# A nanobody against an ethyl tert-butyl ether degradation protein

The target, an ethyl tert-butyl ether degradation protein from Hyphomicrobiales: MYTRCAIFEGQITPGREDEFFKAVEERLLPLWKQMPHAEAVRVLRAVRHDPDAPPVAMMQEIDYPSLEAIDEALASPIRTQARAVTEDIVKMFTGRFYHIVYKRQAGS

The starting nanobody: QVQLVESGGGLVRTGGSLRLSCAASGSISDIRFAKWYRQAPGLQREWIATIFHSGKTKYASSVEGRFTGSRENEETVYLYLNNLEPEDTAVYYCEVFDLFTDEDYWGQGTQVTVSS

The two are predicted to dock like this:
Amino acid sequence: MYTRCAIFEGQITPGREDEFFKAVEERLLPLWKQMPHAEAVRVLRAVRHDPDAPPVAMMQEIDYPSLEAIDEALASPIRTQARAVTEDIVKMFTGRFYHIVYKRQAGS
Amino acid sequence: QVQLVESGGGLVRTGGSLRLSCAASGSISDIRFAKWYRQAPGLQREWIATIFHSGKTKYASSVEGRFTGSRENEETVYLYLNNLEPEDTAVYYCEVFDLFTDEDYWGQGTQVTVSS
Repeated sequence: MYTRCAIFEGQITPGREDEFFKAVEERLLPLWKQMPHAEAVRVLRAVRHDPDAPPVAMMQEIDYPSLEAIDEALASPIRTQARAVTEDIVKMFTGRFYHIVYKRQAGS
Repeated sequence: QVQLVESGGGLVRTGGSLRLSCAASGSISDIRFAKWYRQAPGLQREWIATIFHSGKTKYASSVEGRFTGSRENEETVYLYLNNLEPEDTAVYYCEVFDLFTDEDYWGQGTQVTVSS
């Protein structure tokens, strides 16, 4: 079981945080739920940081059954659509976003 | 800078074969899949094949059984076109997804012309 995380390291334009998350929930979340093989989708809004932690505004998580399932999902037209919407939404954001794929080590 | 170059197109008779190649240049370390498309005159671009990092392949029904995709290495993929028909005449494009940059890259295309 794997989780592909998108990490939005940076800052949402001040005063537009609710607008940003509304756009994510209305425009991106439906696309992310349509990703092939996706088993769960989570959107997390950062509300508190350790003083020396990187400033992360949002983390998005999608659970997949395998690395091959992730590759198939990324090759789909849905990923292309989601990327285009993301590029529009991040006009309210200064920073970078990147992905980390985790293997879930539950019970270890 | 990443660039893709398709090659191997040309003129071939009905029933003939060609091998198209798609070669990446620059520093690409995380190509996870490559796709092949074609665009015939006056038509929309059509997906025809996907080659995954694992070696798994998928094909559009219009070419399945006649076309075979393969991965040569991390920088080069092939599309073998067999039993070509005039309807296969098109410009053939490849697209690769680089996981590191999270971007798609496209080549300029290679012309395939099938004569009767």

Numbering is sequential along each chain, not by an antibody scheme. All structures and binding outcomes here are computed predictions, not measurements.

The site is mostly helical. Target Leu74 and Ala75 form a nonpolar patch between acidic Asp71 and Glu72 and basic Arg79 and Arg83, with Arg4 on a nearby strand. The starting binder covers the patch with Phe33, Lys35, Phe52 and Phe97. Its Lys56 and Lys58 pair with Glu72, while Asp102, Glu103 and Asp104 meet the arginines. Mutations are always in the binder, each variant being built on, and compared with, the best design so far.

## CDR2 and CDR3 against the helices

F52W with F97E has this predicted consequence for complex formation: a large gain. Trp52 keeps phenylalanine's packing against target Asp71, Glu72 and Ala75 and adds a hydrogen bond to the Asp71 backbone. Phe97 lay against Leu74 and Arg79, whereas Glu97 forms salt bridges with Arg79 and Arg83, displacing binder Asp104 and Glu103 as their partners. Binder Arg32 now pairs with Asp71 and rests on Leu74, albeit near the like-charged Arg79. Either mutation could be responsible, and both are kept.

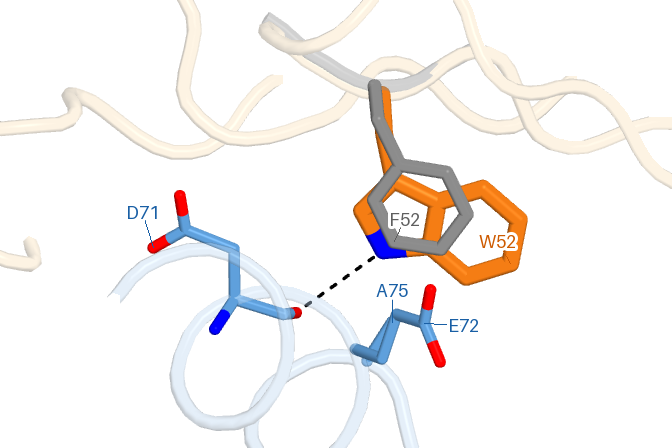
F52W beside target Asp71, Glu72 and Ala75, with the old side chain gray, the new orange and target residues blue. Throughout, dashed lines are the polar contacts of just the one model drawn; some don't hold up in repeat predictions, and the text doesn't count them.

The short version for W52F with E97Y: likely worse binding. Phe52 lacks the indole NH for the backbone hydrogen bond, and Tyr97 trades its salt bridges for packing on target Leu74. Binder Arg32 also lets go. The pair is dropped.

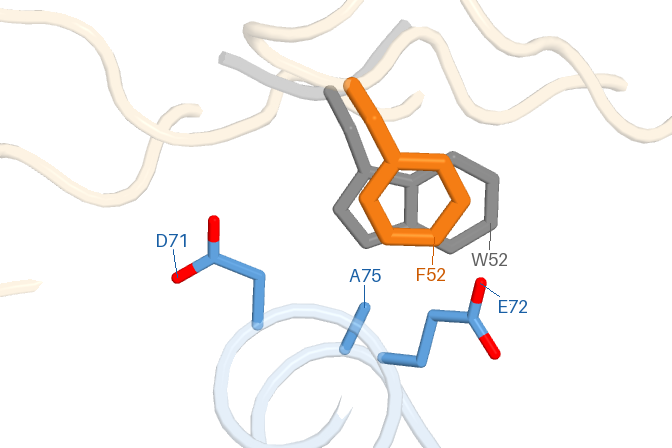
W52F with target Asp71, Glu72 and Ala75.

As a variant of the best design so far, H53R is a stronger predicted binder and is carried forward. His53 grazed target Asp71 and Arg53 has no steady partner, so contacts do not explain the gain.

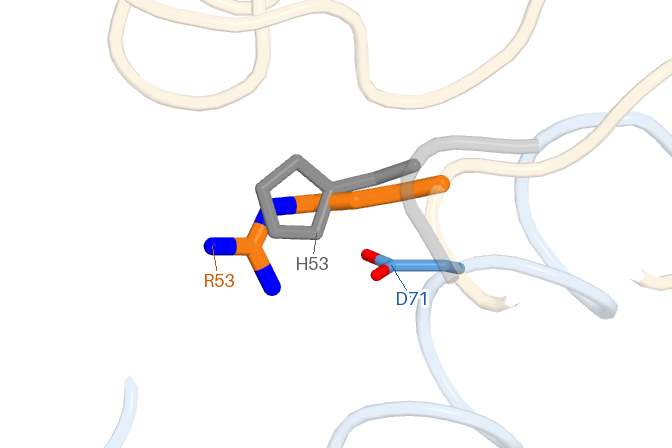
H53R near target Asp71.

## The nonpolar patch and its borders

With F33N, R53W and L99R, predicted affinity is far lower. No reliable complex emerges, and the variant is discarded. Small, polar Asn33 probably cannot cover target Leu74 and Ala75 as phenylalanine does, though the other mutations may contribute.

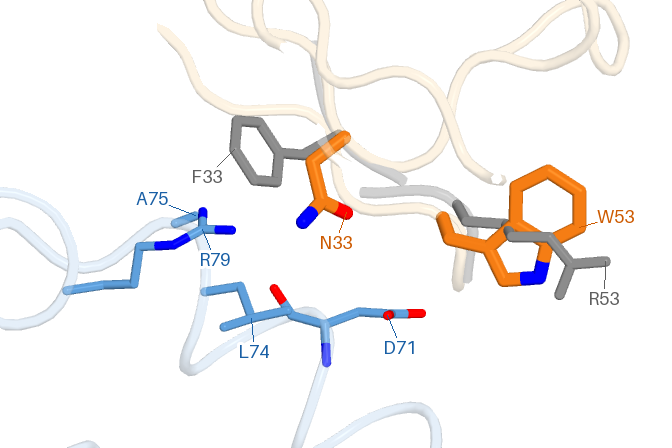
F33N and R53W laid onto the earlier pose, with target Asp71, Leu74, Ala75 and Arg79.

The variant R53N, D102L and D104I, assessed against the target, shows a large loss in predicted affinity and is dropped. Binder Asp102 paired with Arg4, and Asp104 had come to pair with Arg83. Without these acids the binder docks differently: Asn53 meets target Ala40 and Val41, Leu102 lies against the target's Arg104, and Ile104 has no partner. The acids plausibly helped set its orientation.

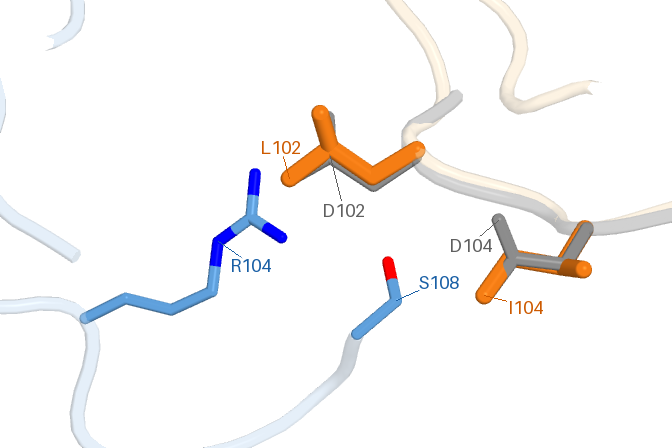
D102L and D104I, the old binder laid onto the new pose, with target Arg104 and Ser108.

The predicted affinity of T50L comes out about even. Leucine packs against target Ala75, which threonine only brushed, but the extra contact brings no evident benefit. Thr50 stays.

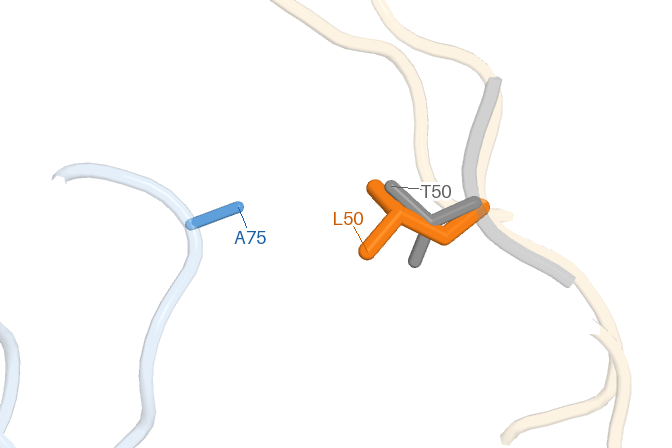
T50L beside target Ala75.

For R32Y, S54D and L99K, the predicted consequence is a large loss. The complex is uncertain and the variant is set aside. Tyrosine cannot reproduce Arg32's salt bridge to target Asp71, and Asp54 may be repelled by target Glu68, which serine skimmed.

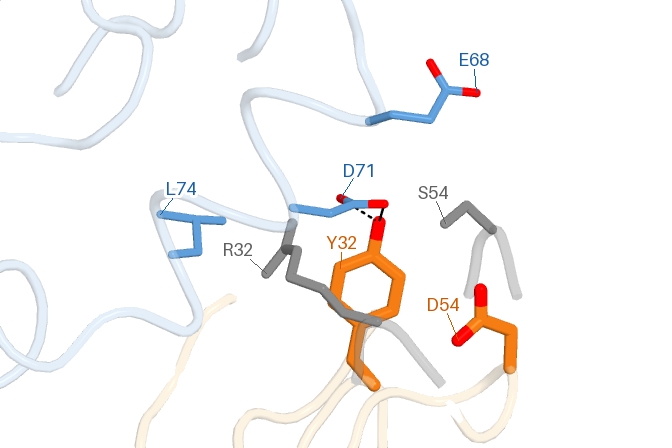
R32Y and S54D with target Glu68, Asp71 and Leu74.

## CDR1 and the arginine cluster

In brief, I28D, S29L and D104N give likely better binding, and all are kept. Positions 28 and 29 have no steady target contact before or after. Asn104 hydrogen-bonds to target Arg83 in place of a salt bridge, and binder Arg32 now lies near Arg4 too. Since Glu97 already pairs with Arg83, a neutral partner may suffice, but these contacts do not explain the improvement.

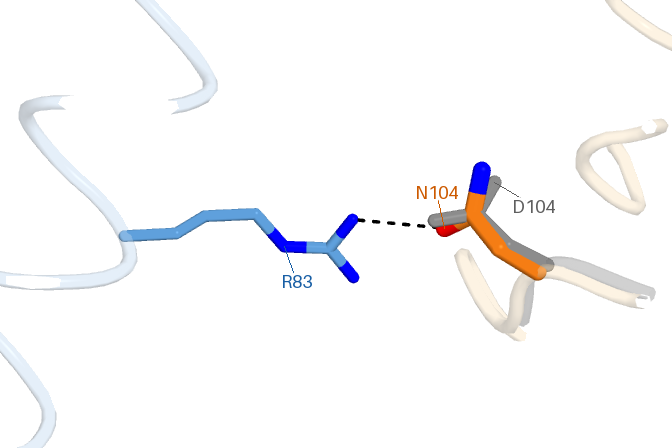
D104N beside target Arg83.

Combining D30R, W52F and E97Y makes a far weaker predicted binder, which is not retained. The hydrogen bond to target Asp71 disappears, and Tyr97 merely packs on Arg79 where glutamate paired with two arginines. Binder Lys56 also loses its packing on Glu72. Neither residue at position 30 holds a target contact.

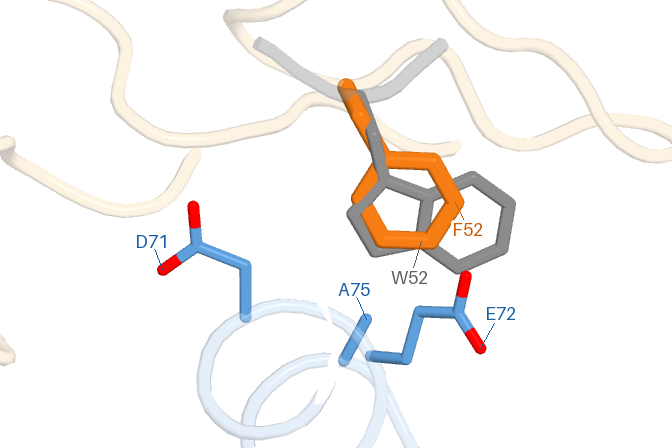
W52F against target Asp71, Glu72 and Ala75.

With R53L, L99V and D102N, affinity is expected to be far lower, so these are dropped. Leu53 brushes target Asp71, as Arg53 now does, and Val99 loses leucine's faint contact there. Asn102 keeps the backbone hydrogen bond to Arg83, but has only a hydrogen bond to Arg4 and loses aspartate's bond to His99. This suggests that the charge matters, although losing Arg53 could also hurt.

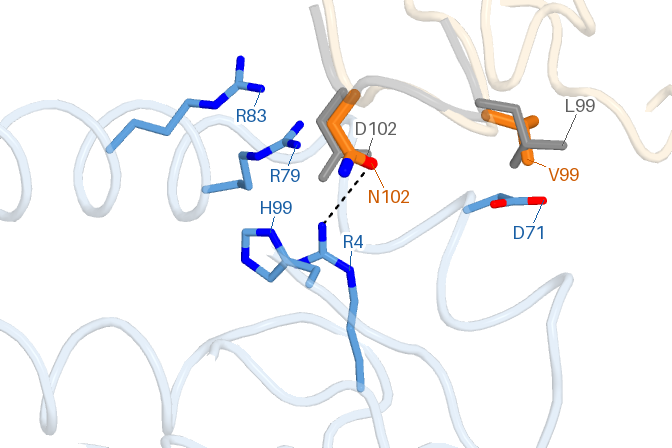
D102N and L99V with target Arg4, Asp71, Arg79, Arg83 and His99.

## Around Asp71 and Glu72

The variant W52H, K56N and L99N shows a large loss in computed affinity and is rejected. Its placement is unreliable. Histidine offers less packing surface than tryptophan, and asparagine cannot replace Lys56's salt bridge to target Glu72, so either could contribute.

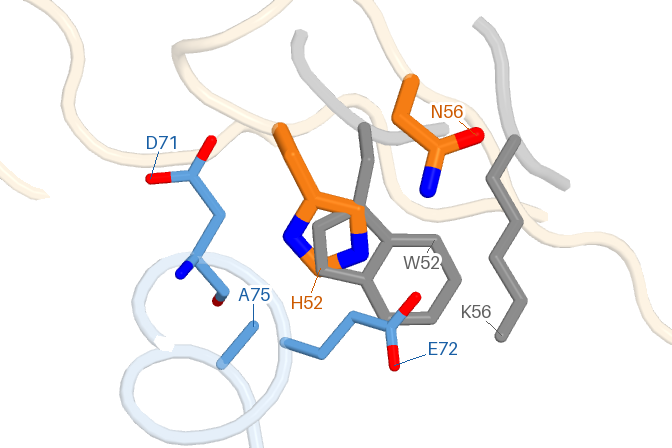
W52H and K56N with target Asp71, Glu72 and Ala75.

Applied to the current design, W52F with E97Y comes out behind in predicted affinity and is dropped. Phe52 again loses the hydrogen bond, and Tyr97 packs on target Leu74 and Arg79. Binder Asp102 and Glu103 pick up salt bridges to the vacated arginines, apparently without compensating. The drop is smaller than with D30R included, hinting that Arg30 had its own cost.

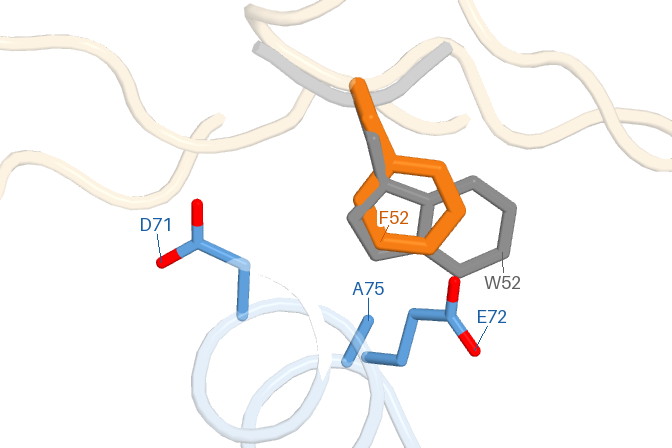
W52F alongside target Asp71, Glu72 and Ala75.

For R32T, K35R and N104D, the predicted effect on complex formation is a large loss. No dependable pose is found, and none is kept. Threonine is probably too short to replace Arg32 on target Asp71 and Leu74, while bulkier Arg35 may disturb lysine's hydrogen bond to the Ala75 backbone.

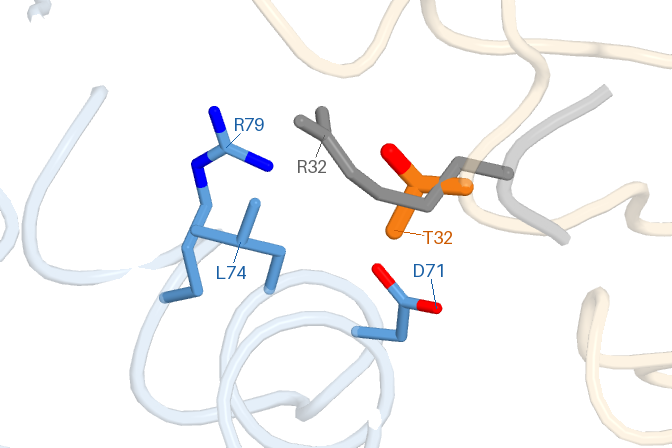
R32T with target Asp71, Leu74 and Arg79.

## Across the helix face and strands

The short version for F33K, K56R and D102W: likely much worse binding. The variant has no settled pose and is discarded. It places a charge where Phe33 covered the nonpolar patch and removes the acid facing target Arg4. Arg56 at least preserves the charge opposite Glu72.

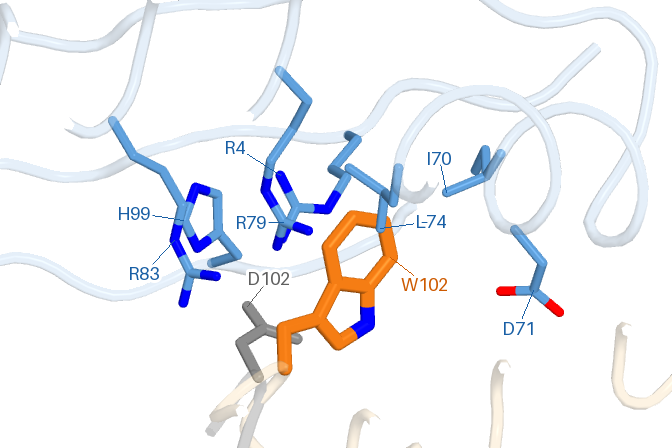
D102W laid onto the earlier pose, with target Arg4, Ile70, Asp71, Leu74, Arg79, Arg83 and His99.

W52R alone makes a far weaker predicted binder, so Trp52 stays. The complex can no longer be placed with confidence. Although target Asp71 and Glu72 are acidic, this position seems to need a broad ring against the helix more than a complementary charge.

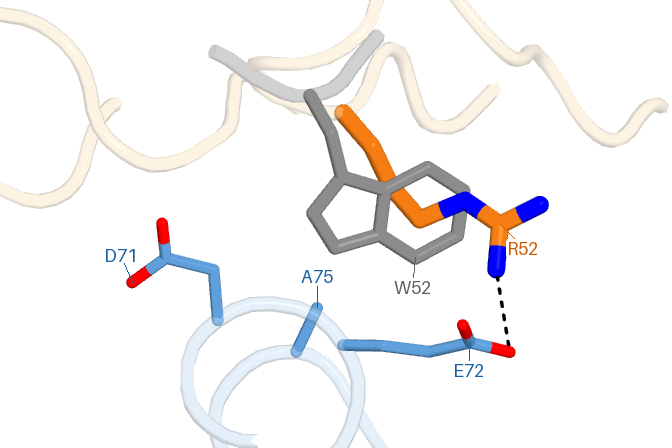
W52R with target Asp71, Glu72 and Ala75.

With R32V and D102I, predicted affinity is far lower, and both are dropped. No clear pose remains. These nonpolar side chains can form neither of the former salt bridges to target Asp71 and Arg4, a plausible cause.

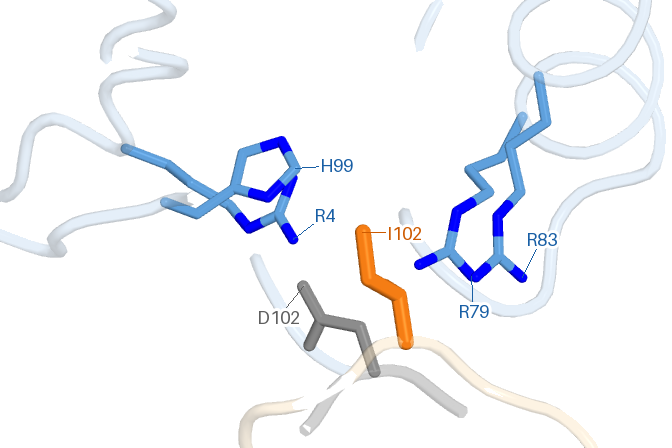
D102I laid onto the earlier pose, with target Arg4, Arg79, Arg83 and His99.

The variant T50Y, R53S and N104A shows a large loss in modelled affinity and is set aside. Its docking is uncertain. Tyrosine may crowd target Ala75 where leucine fitted, serine removes the favorable Arg53, and alanine cannot make asparagine's hydrogen bond to Arg83.

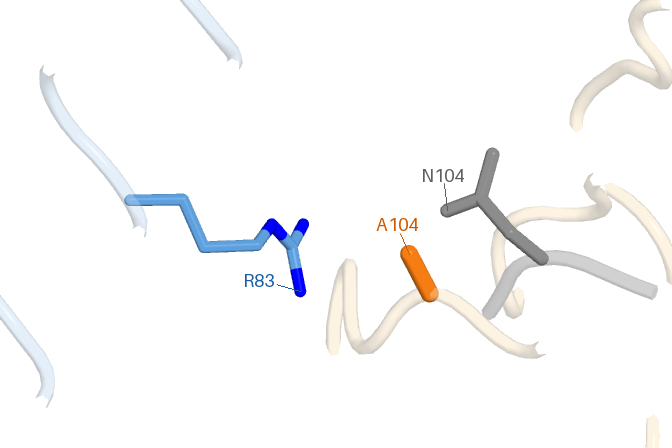
N104A near target Arg83.

The predicted affinity with F33D, S54Q and D102Y comes out far behind, and none is retained. Again no reliable complex forms. Likely causes are an acid replacing the ring on target Leu74 and Ala75, and a ring replacing the acid at Arg4.

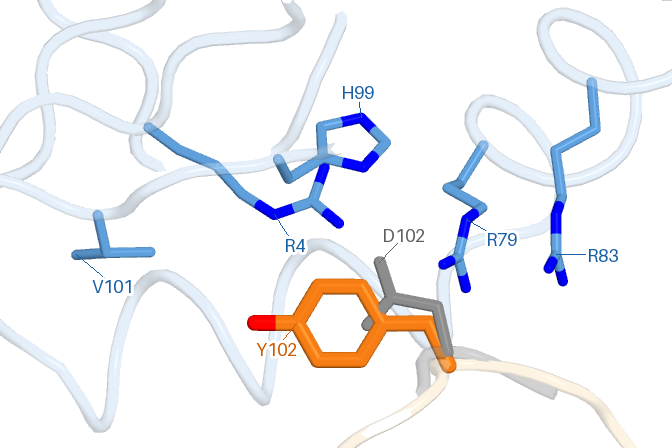
D102Y laid onto the earlier pose, with target Arg4, Arg79, Arg83, His99 and Val101.

For F33R alone, the predicted consequence is a large loss, so Phe33 stays. The binder has no convincing pose. Like the earlier polar replacements, arginine probably covers target Leu74 and Ala75 poorly, and here no other mutation shares the blame.

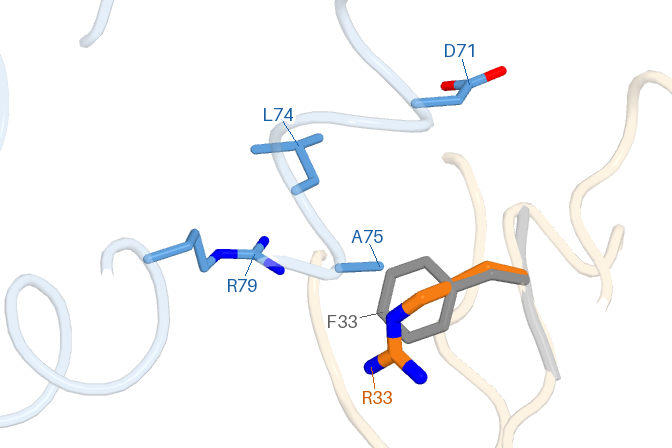
F33R laid onto the earlier pose, with target Asp71, Leu74, Ala75 and Arg79.

## The whole interface

The best design overall carries I28D, S29L, F52W, H53R, F97E and D104N: QVQLVESGGGLVRTGGSLRLSCAASGSDLDIRFAKWYRQAPGLQREWIATIWRSGKTKYASSVEGRFTGSRENEETVYLYLNNLEPEDTAVYYCEVEDLFTDENYWGQGTQVTVSS

It is predicted to bind far better than the starting nanobody, with a confidently modelled interface.

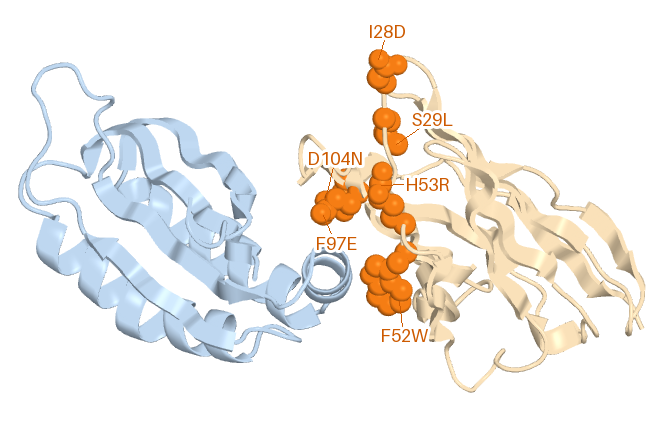
The final complex, target pale blue and binder pale orange, with side chains that differ from the start as orange spheres.

The predictions favor an aromatic center with matched charges around it. Binder Phe33 covers target Leu74 and Ala75, while Trp52 packs along the helix and hydrogen-bonds to its backbone. Only these two are shown to be sensitive by single mutations. Lys35 adds a hydrogen bond to the Ala75 backbone.

On the acidic side, the favored design places long basic side chains, Arg32 and Lys56, against target Asp71 and Glu72. On the basic side, it sets Glu97 against Arg79 and Arg83, and Asp102 against Arg4 and His99, with neutral Asn104 sufficient beside Arg83. Arginine is also preferred to histidine at 53, for unclear reasons.

The predictions argue against polar or charged residues at 33, arginine at 52, and the pairing of Phe52 with Tyr97. Every variant lacking Arg32 or Asp102 also fares poorly, though always alongside other mutations.